# Nanobody replacements against a bacterial carrier domain-containing protein

Target, a bacterial carrier domain-containing protein: MTEQEIFAVLRRHLLDVLPELDESRIQLDRSMKDLGANSIDRMDVVIGVQDELGVNVPTSAMKDVHDLRSLVVALQAHS

Starting nanobody (both chains numbered sequentially): QVQLQESGGGLVQAGGSLRLSCAASGTDFSENGYGWYRQAPGKERELVAGIFRRGYTKYADSVKGRFTISRDNAKNTVYLQMNSLKPEDTAVYYCAVIQFPEDSYEIEPKYWGQGTQVTVSS

Nothing here is measured in a laboratory: the structures are predicted, and each effect is judged from a model's assessment of the interface.

## 1. Arg54Phe/Tyr56Gly

In the binder's CDR2, Arg54 rests on target Asp44, and Tyr56 on target Ile47, Gly48 and Asp51. The variant underperforms the starting design in silico and is not kept. The model cannot place it reliably, so no contacts explain the loss.

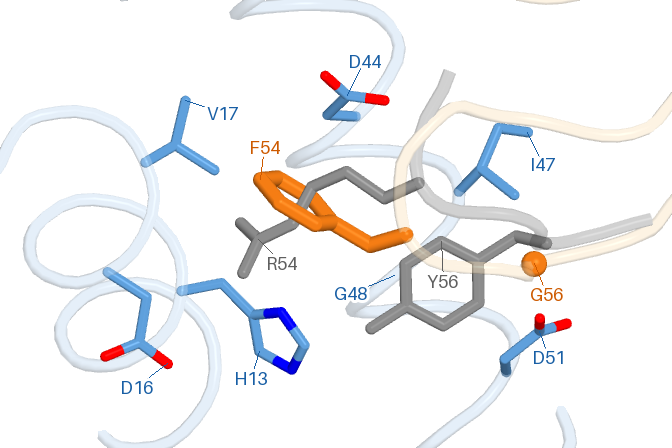
Arg54Phe/Tyr56Gly near target Asp44, Ile47 and Asp51, with old side chains gray, new ones orange and target residues blue. The close-ups each come from a single predicted structure, whose polar contacts are dashed; the discussion ignores those that don't recur across predictions.

## 2. Gly33Ile/Phe100Val

Gly33 in CDR1 grazes target Met43. Phe100 in CDR3 packs against target Arg42, Met43 and Val46, and its backbone hydrogen-bonds to target Ser39 and Arg42. The variant is predicted to bind far more tightly and becomes the working design.

The pose shifts. Val100 keeps the Ser39 bond and lies against target Ser39, Ile40 and Met43, while Ile33 brushes Ile40. Binder Arg54 gains a salt bridge to target Asp16 and hydrogen bonds to target His13 and the Asp44 backbone, although binder Lys58 and Pro101 each lose a hydrogen bond. The branched side chains may seat the binder better on this nonpolar patch, but their contributions cannot be separated.

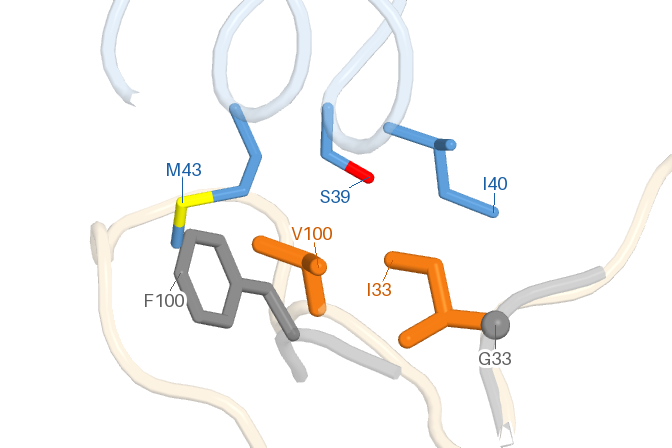
Gly33Ile/Phe100Val beside target Ser39, Ile40 and Met43, with the old binder laid onto the new pose.

## 3. Pro101Gly/Glu102Asp

In CDR3, Pro101 only skims target Ser39, while Glu102 forms salt bridges with target Lys33 and Arg42. The pair is predicted to be neutral and is not adopted. Asp102 keeps both bridges and adds a backbone hydrogen bond to Arg42, suggesting that the shorter acid serves equally well.

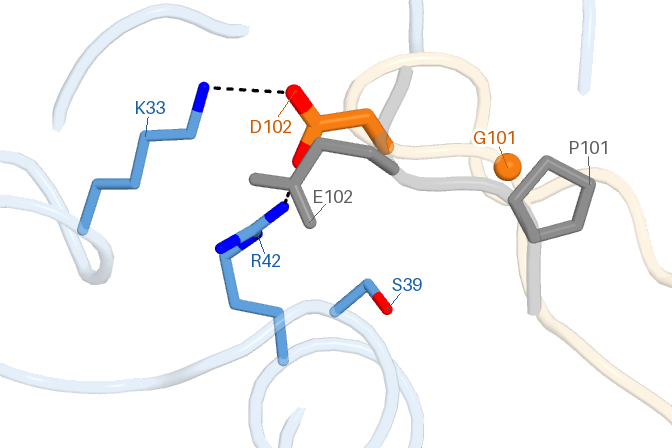
Pro101Gly/Glu102Asp near target Lys33, Ser39 and Arg42.

## 4. Tyr56Phe/Val100Phe

Binder Tyr56 covers target Ile47, Gly48 and Asp51, and Val100 sits on target Ser39, Ile40 and Met43. This step is expected to hurt badly. Phe56 trades Ile47 for target His13, and Phe100 leaves Ile40 for its original patch of target Arg42, Met43 and Val46. The bulkier ring at 100 may undo the earlier fit, though the lost hydroxyl at 56 could also matter.

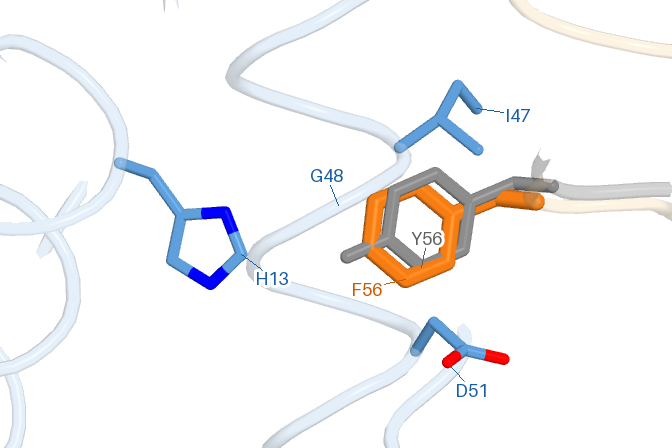
Tyr56Phe with target His13, Ile47, Gly48 and Asp51.

## 5. Val100Asn/Glu102Tyr

Binder Val100 contacts target Ser39, Ile40 and Met43, and Glu102 pairs with target Lys33 and Arg42. By the model, the variant is far less likely to bind. Asn100 loses Ile40, and Tyr102 forms neither salt bridge. A polar amide probably suits the nonpolar patch poorly, but this step does not isolate it.

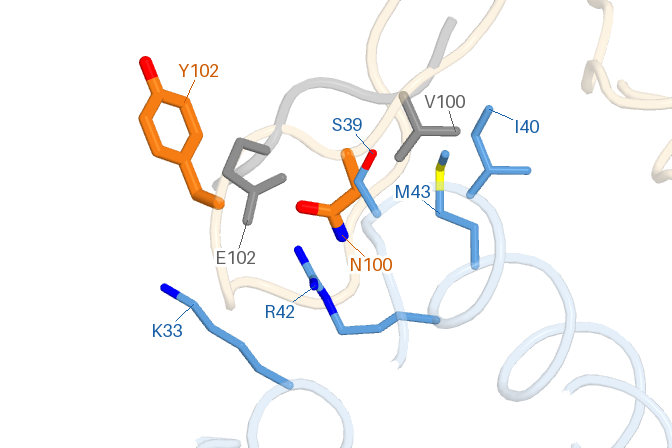
Val100Asn/Glu102Tyr near target Lys33, Ile40, Arg42 and Met43.

## 6. Phe52Ile/Tyr56His

These CDR2 rings both touch target Ile47, with Phe52 also on target Met43 and Tyr56 on target Gly48 and Asp51. Predicted binding is much weaker. Ile52 exchanges Met43 for target Asp44, and His56 hydrogen-bonds to Asp51 but leaves Ile47. The new bond may not repay the reduced nonpolar packing.

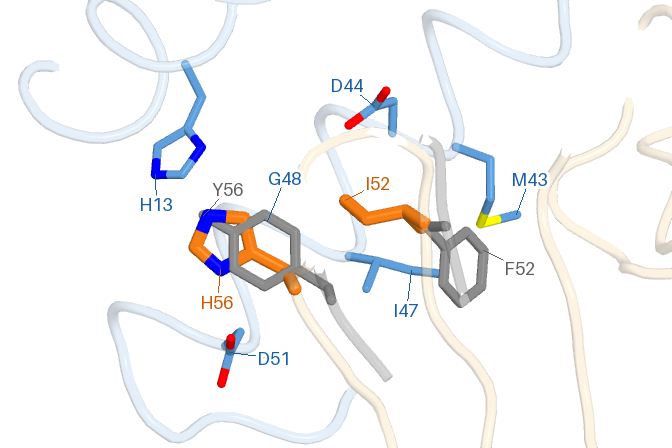
Phe52Ile/Tyr56His with target Met43, Asp44, Ile47 and Asp51.

## 7. Glu102Leu/Glu106Thr

Of these CDR3 acids, Glu102 bridges to target Lys33 and Arg42, and Glu106 rests on target Thr59. The variant performs about equally in silico, and the working design stays. Leu102 makes no lasting contact, and Thr106 only grazes target Met43 and Thr59. The salt bridges thus appear dispensable, perhaps because water competes for these charges, which makes Asn100 the likelier cause of the loss in step 5.

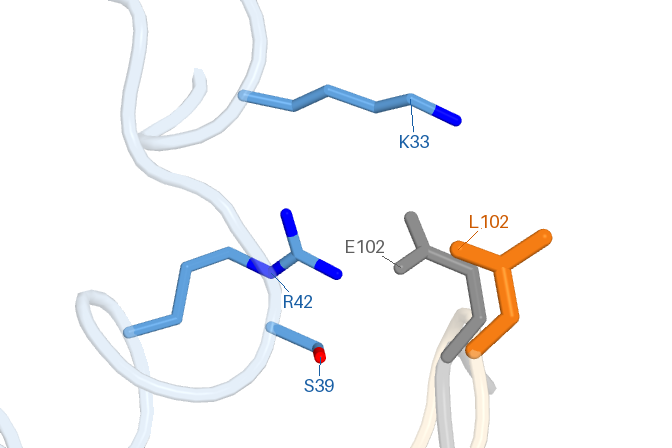
Glu102Leu near target Lys33, Ser39 and Arg42.

## 8. Arg54Ile/Tyr105Glu

Binder Arg54 reaches target His13, Asp16, Val17 and Asp44, while Tyr105 in CDR3 lies against target Met32, Arg42, Val46 and Met62. The pair is predicted to be strongly deleterious. No dependable pose emerges, but a carboxylate would plausibly be ill suited to the largely nonpolar site around position 105.

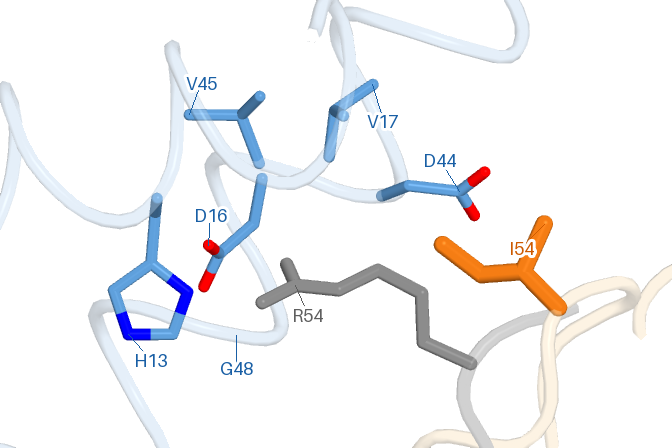
Arg54Ile near target His13, Asp16, Val17 and Asp44.

## 9. Arg53Leu/Tyr105Lys

Arg53 in CDR2 packs against target Ile40 and Asp44 and forms salt bridges with target Asp41 and Asp44. Binder Tyr105 spans target Met32, Arg42, Val46 and Met62. The variant underperforms by a wide margin in silico. Leu53 keeps the packing and makes a backbone hydrogen bond to Asp44 but loses both bridges, and Lys105 holds only Met62. Either loss could be responsible.

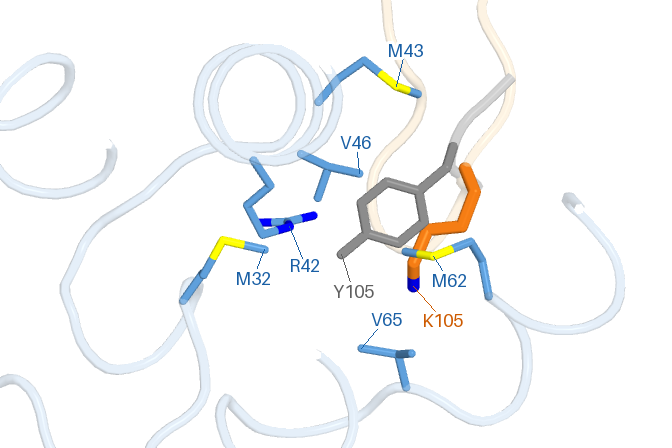
Tyr105Lys with target Met32, Arg42, Val46 and Met62.

## 10. Phe52Lys/Tyr105Phe

Binder Phe52 rests on target Met43 and Ile47, and Tyr105 on the patch around target Val46. The model finds binding much less likely and offers no trustworthy pose. A charge against methionine and isoleucine may be costly, as may removal of the tyrosine hydroxyl.

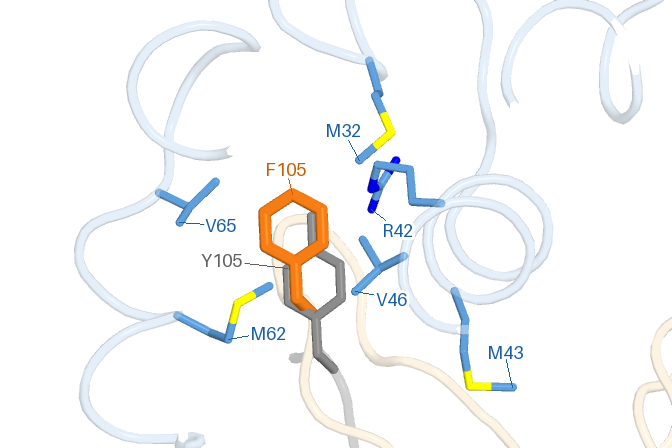
Tyr105Phe near target Met32, Arg42, Val46 and Met62.

## 11. Tyr105Val/Glu106Phe

Binder Tyr105 extends from target Met32 to Met62, and its neighbor Glu106 touches target Thr59. These replacements are expected to hurt severely. The placement is too uncertain to assign contacts, though valine is probably too short to cover the tyrosine's site.

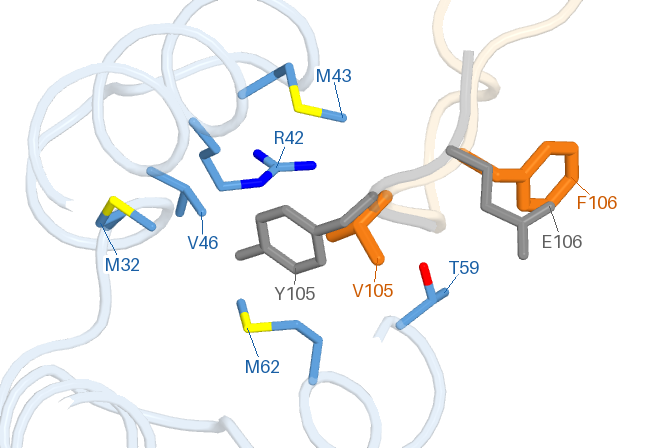
Tyr105Val/Glu106Phe laid onto the earlier design's pose, near target Met32, Val46, Thr59 and Met62.

## 12. Pro101Asp/Tyr105Phe

Binder Pro101 makes slight contact with target Ser39, and Tyr105 packs against target Met32, Arg42, Val46 and Met62. The variant is predicted to bind far more weakly. Phe105 retains that packing and adds target Met43, Asp101 still skims Ser39, and binder Glu102 loses its bridge to target Lys33. These small differences do not explain the size of the drop.

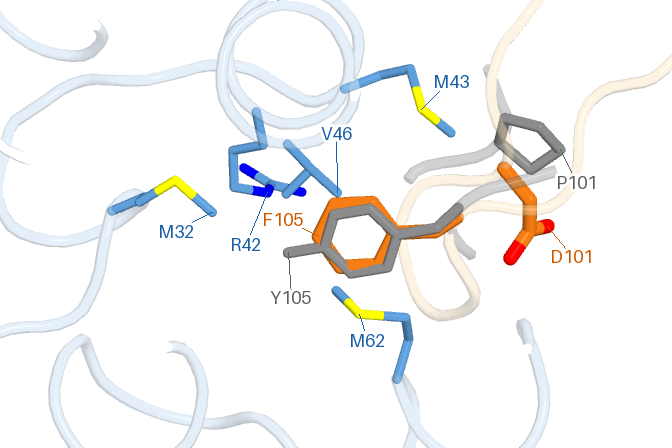
Pro101Asp/Tyr105Phe with target Met32, Arg42, Met43, Val46 and Met62.

## 13. Arg54His/Tyr105Ser

Binder Arg54 makes polar contacts with target His13, Asp16 and Asp44, and Tyr105 covers the target's Val46 patch. A strongly deleterious effect is predicted, with no reliable pose. Serine offers a hydroxyl without a ring and probably leaves that patch uncovered, although His54 may contribute.

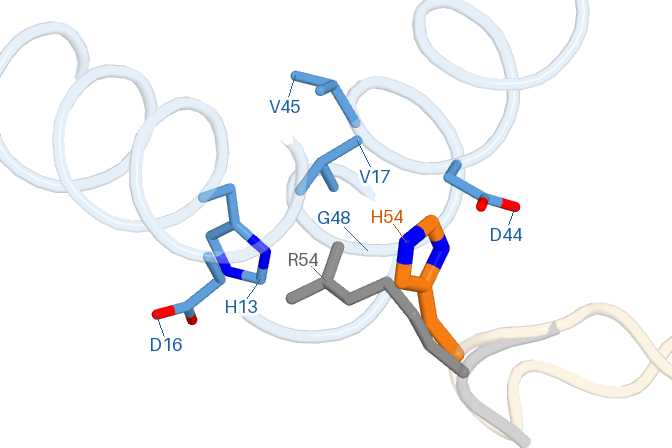
Arg54His laid onto the earlier design's pose, near target His13, Asp16, Val17 and Asp44.

## 14. Phe52Ser/Glu106Asp

Binder Phe52 contacts target Met43 and Ile47, and Glu106 contacts target Thr59. Predicted binding is essentially unchanged, and the pair is not kept. Ser52 stays on Ile47 and hydrogen-bonds to target Asp44, Asp106 hydrogen-bonds to Thr59, and binder Ile33 now reaches Met43. These gains may offset both the missing ring and binder Val100's lost contacts with target Ser39 and Ile40.

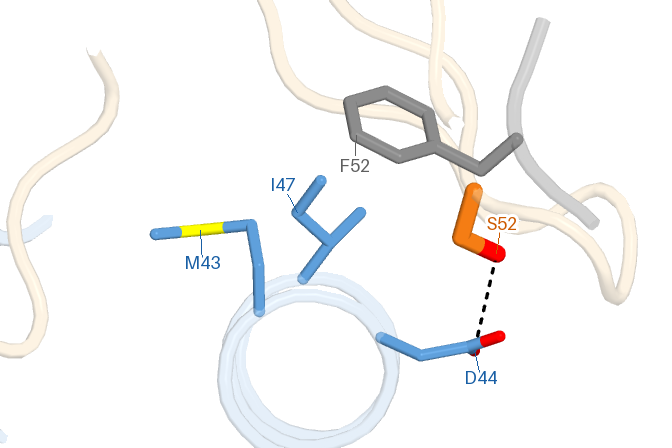
Phe52Ser with target Met43, Asp44 and Ile47.

## 15. Arg54Phe/Tyr56Gly

The pair from step 1 now enters a binder carrying Ile33 and Val100. Here Arg54 bonds to target His13, Asp16 and Asp44 and touches target Val17, while Tyr56 covers target Ile47, Gly48 and Asp51. The variant outperforms the working design in silico and replaces it.

Phe54 gives up the polar bonds and packs against Val17 and Asp44, while Gly56 only brushes Ile47 and Asp51. The backbones of binder Arg53 and Thr57 gain hydrogen bonds to Asp44 and Asp51, respectively, and binder Tyr105 adds target Met43. Glycine may let CDR2 settle closer. The contrast with step 1 probably reflects the shifted pose, which brings position 54 to the nonpolar Val17.

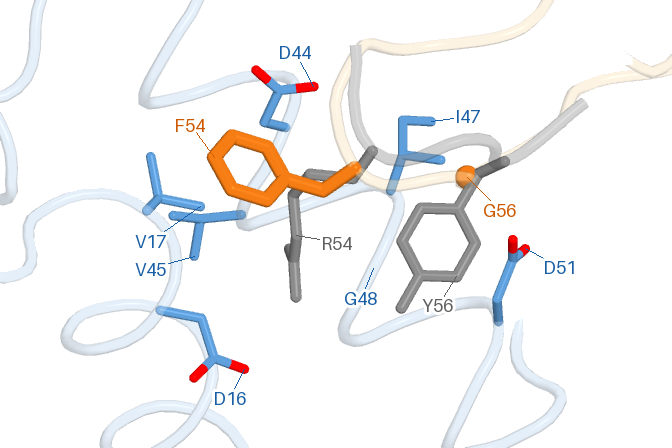
Arg54Phe/Tyr56Gly with target Val17, Asp44, Ile47 and Asp51.

## 16. Lys58Leu/Pro109Ala

Neither Lys58 in CDR2 nor Pro109 in CDR3 makes a persistent target contact. The step is predicted to be neutral and is not carried forward. Leu58 reaches target Ile47, Ala109 remains out of contact, and binder Tyr105 loses target Arg42. The small gain and loss may cancel.

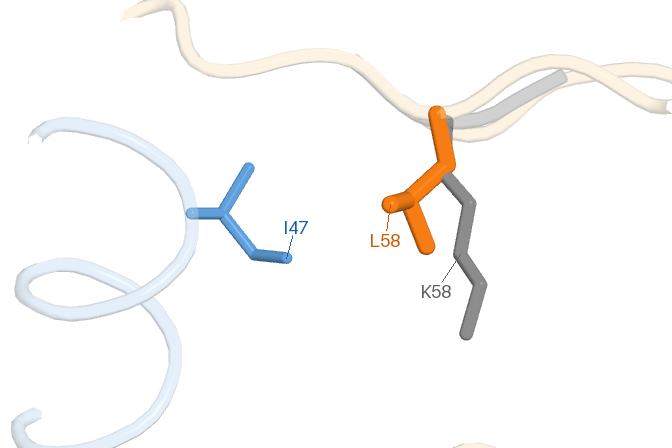
Lys58Leu beside target Ile47.

## 17. Arg53Glu/Tyr105Trp

Binder Arg53 pairs with target Asp41 and Asp44, and Tyr105 lies against target Met32, Arg42, Met43, Val46 and Met62. The variant is far less likely to bind, by the model, which finds no convincing pose. Glutamate would be expected to repel the two aspartates, and tryptophan may be too large for its site.

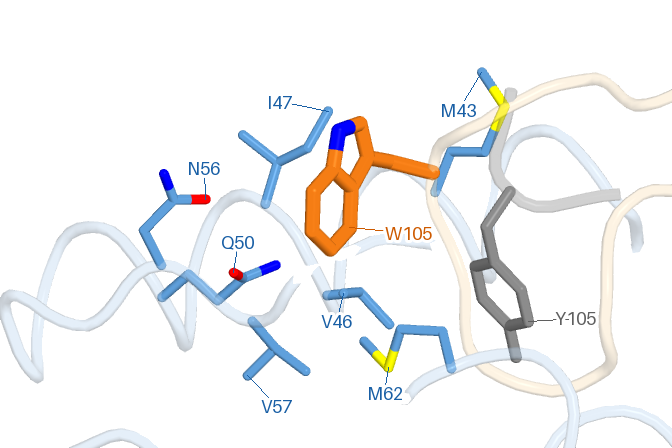
Tyr105Trp near target Met43, Val46, Ile47 and Met62.

## 18. Phe52Tyr/Tyr105Phe

Binder Phe52, on target Met43 and Ile47, gains a hydroxyl, while Tyr105, on the target's Val46 patch, loses one. The variant underperforms in silico and is not kept. Tyr52 preserves its packing, and Phe105 loses only target Arg42. Every variant with Phe105 fares worse, which hints that the hydroxyl matters, though the contacts do not show how.

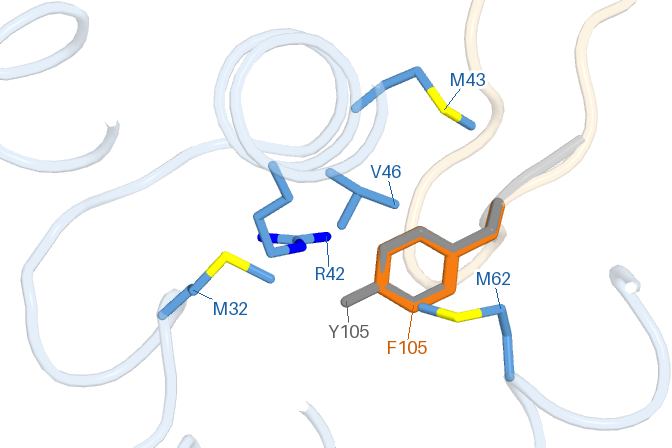
Tyr105Phe with target Met32, Arg42, Met43, Val46 and Met62.

## Final design and target preferences

The best design comes from step 15 and carries Gly33Ile/Arg54Phe/Tyr56Gly/Phe100Val. It has a confidently modelled interface and is predicted to bind far more tightly than the start.

Final sequence: QVQLQESGGGLVQAGGSLRLSCAASGTDFSENIYGWYRQAPGKERELVAGIFRFGGTKYADSVKGRFTISRDNAKNTVYLQMNSLKPEDTAVYYCAVIQVPEDSYEIEPKYWGQGTQVTVSS

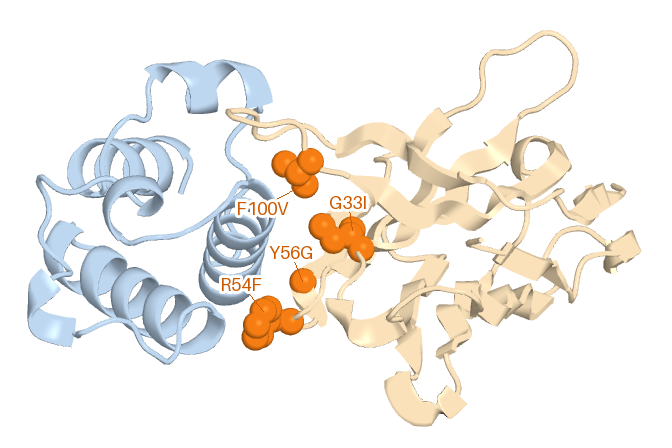
The final complex, with the target pale blue, the binder pale orange and side chains that differ from the start as orange spheres.

Because all replacements come in pairs, single-position preferences are inferences. The predictions favor branched nonpolar residues at binder positions 33 and 100, against target Ile40 and Met43, and tyrosine at 105, across target Met32, Arg42, Met43, Val46 and Met62. They also favor arginine at 53, facing target Asp41 and Asp44. Once Ile33 and Val100 are present, Phe54 on target Val17 together with Gly56 is preferred.

Binder position 52, on target Ile47, suits phenylalanine, although serine is tolerated alongside Asp106. Positions 58, 102, 106 and 109 each accept some change with little predicted effect. The predictions argue against phenylalanine or asparagine at 100, lysine at 52, loss of the positive charge at 53 and, most consistently, any tested replacement of Tyr105.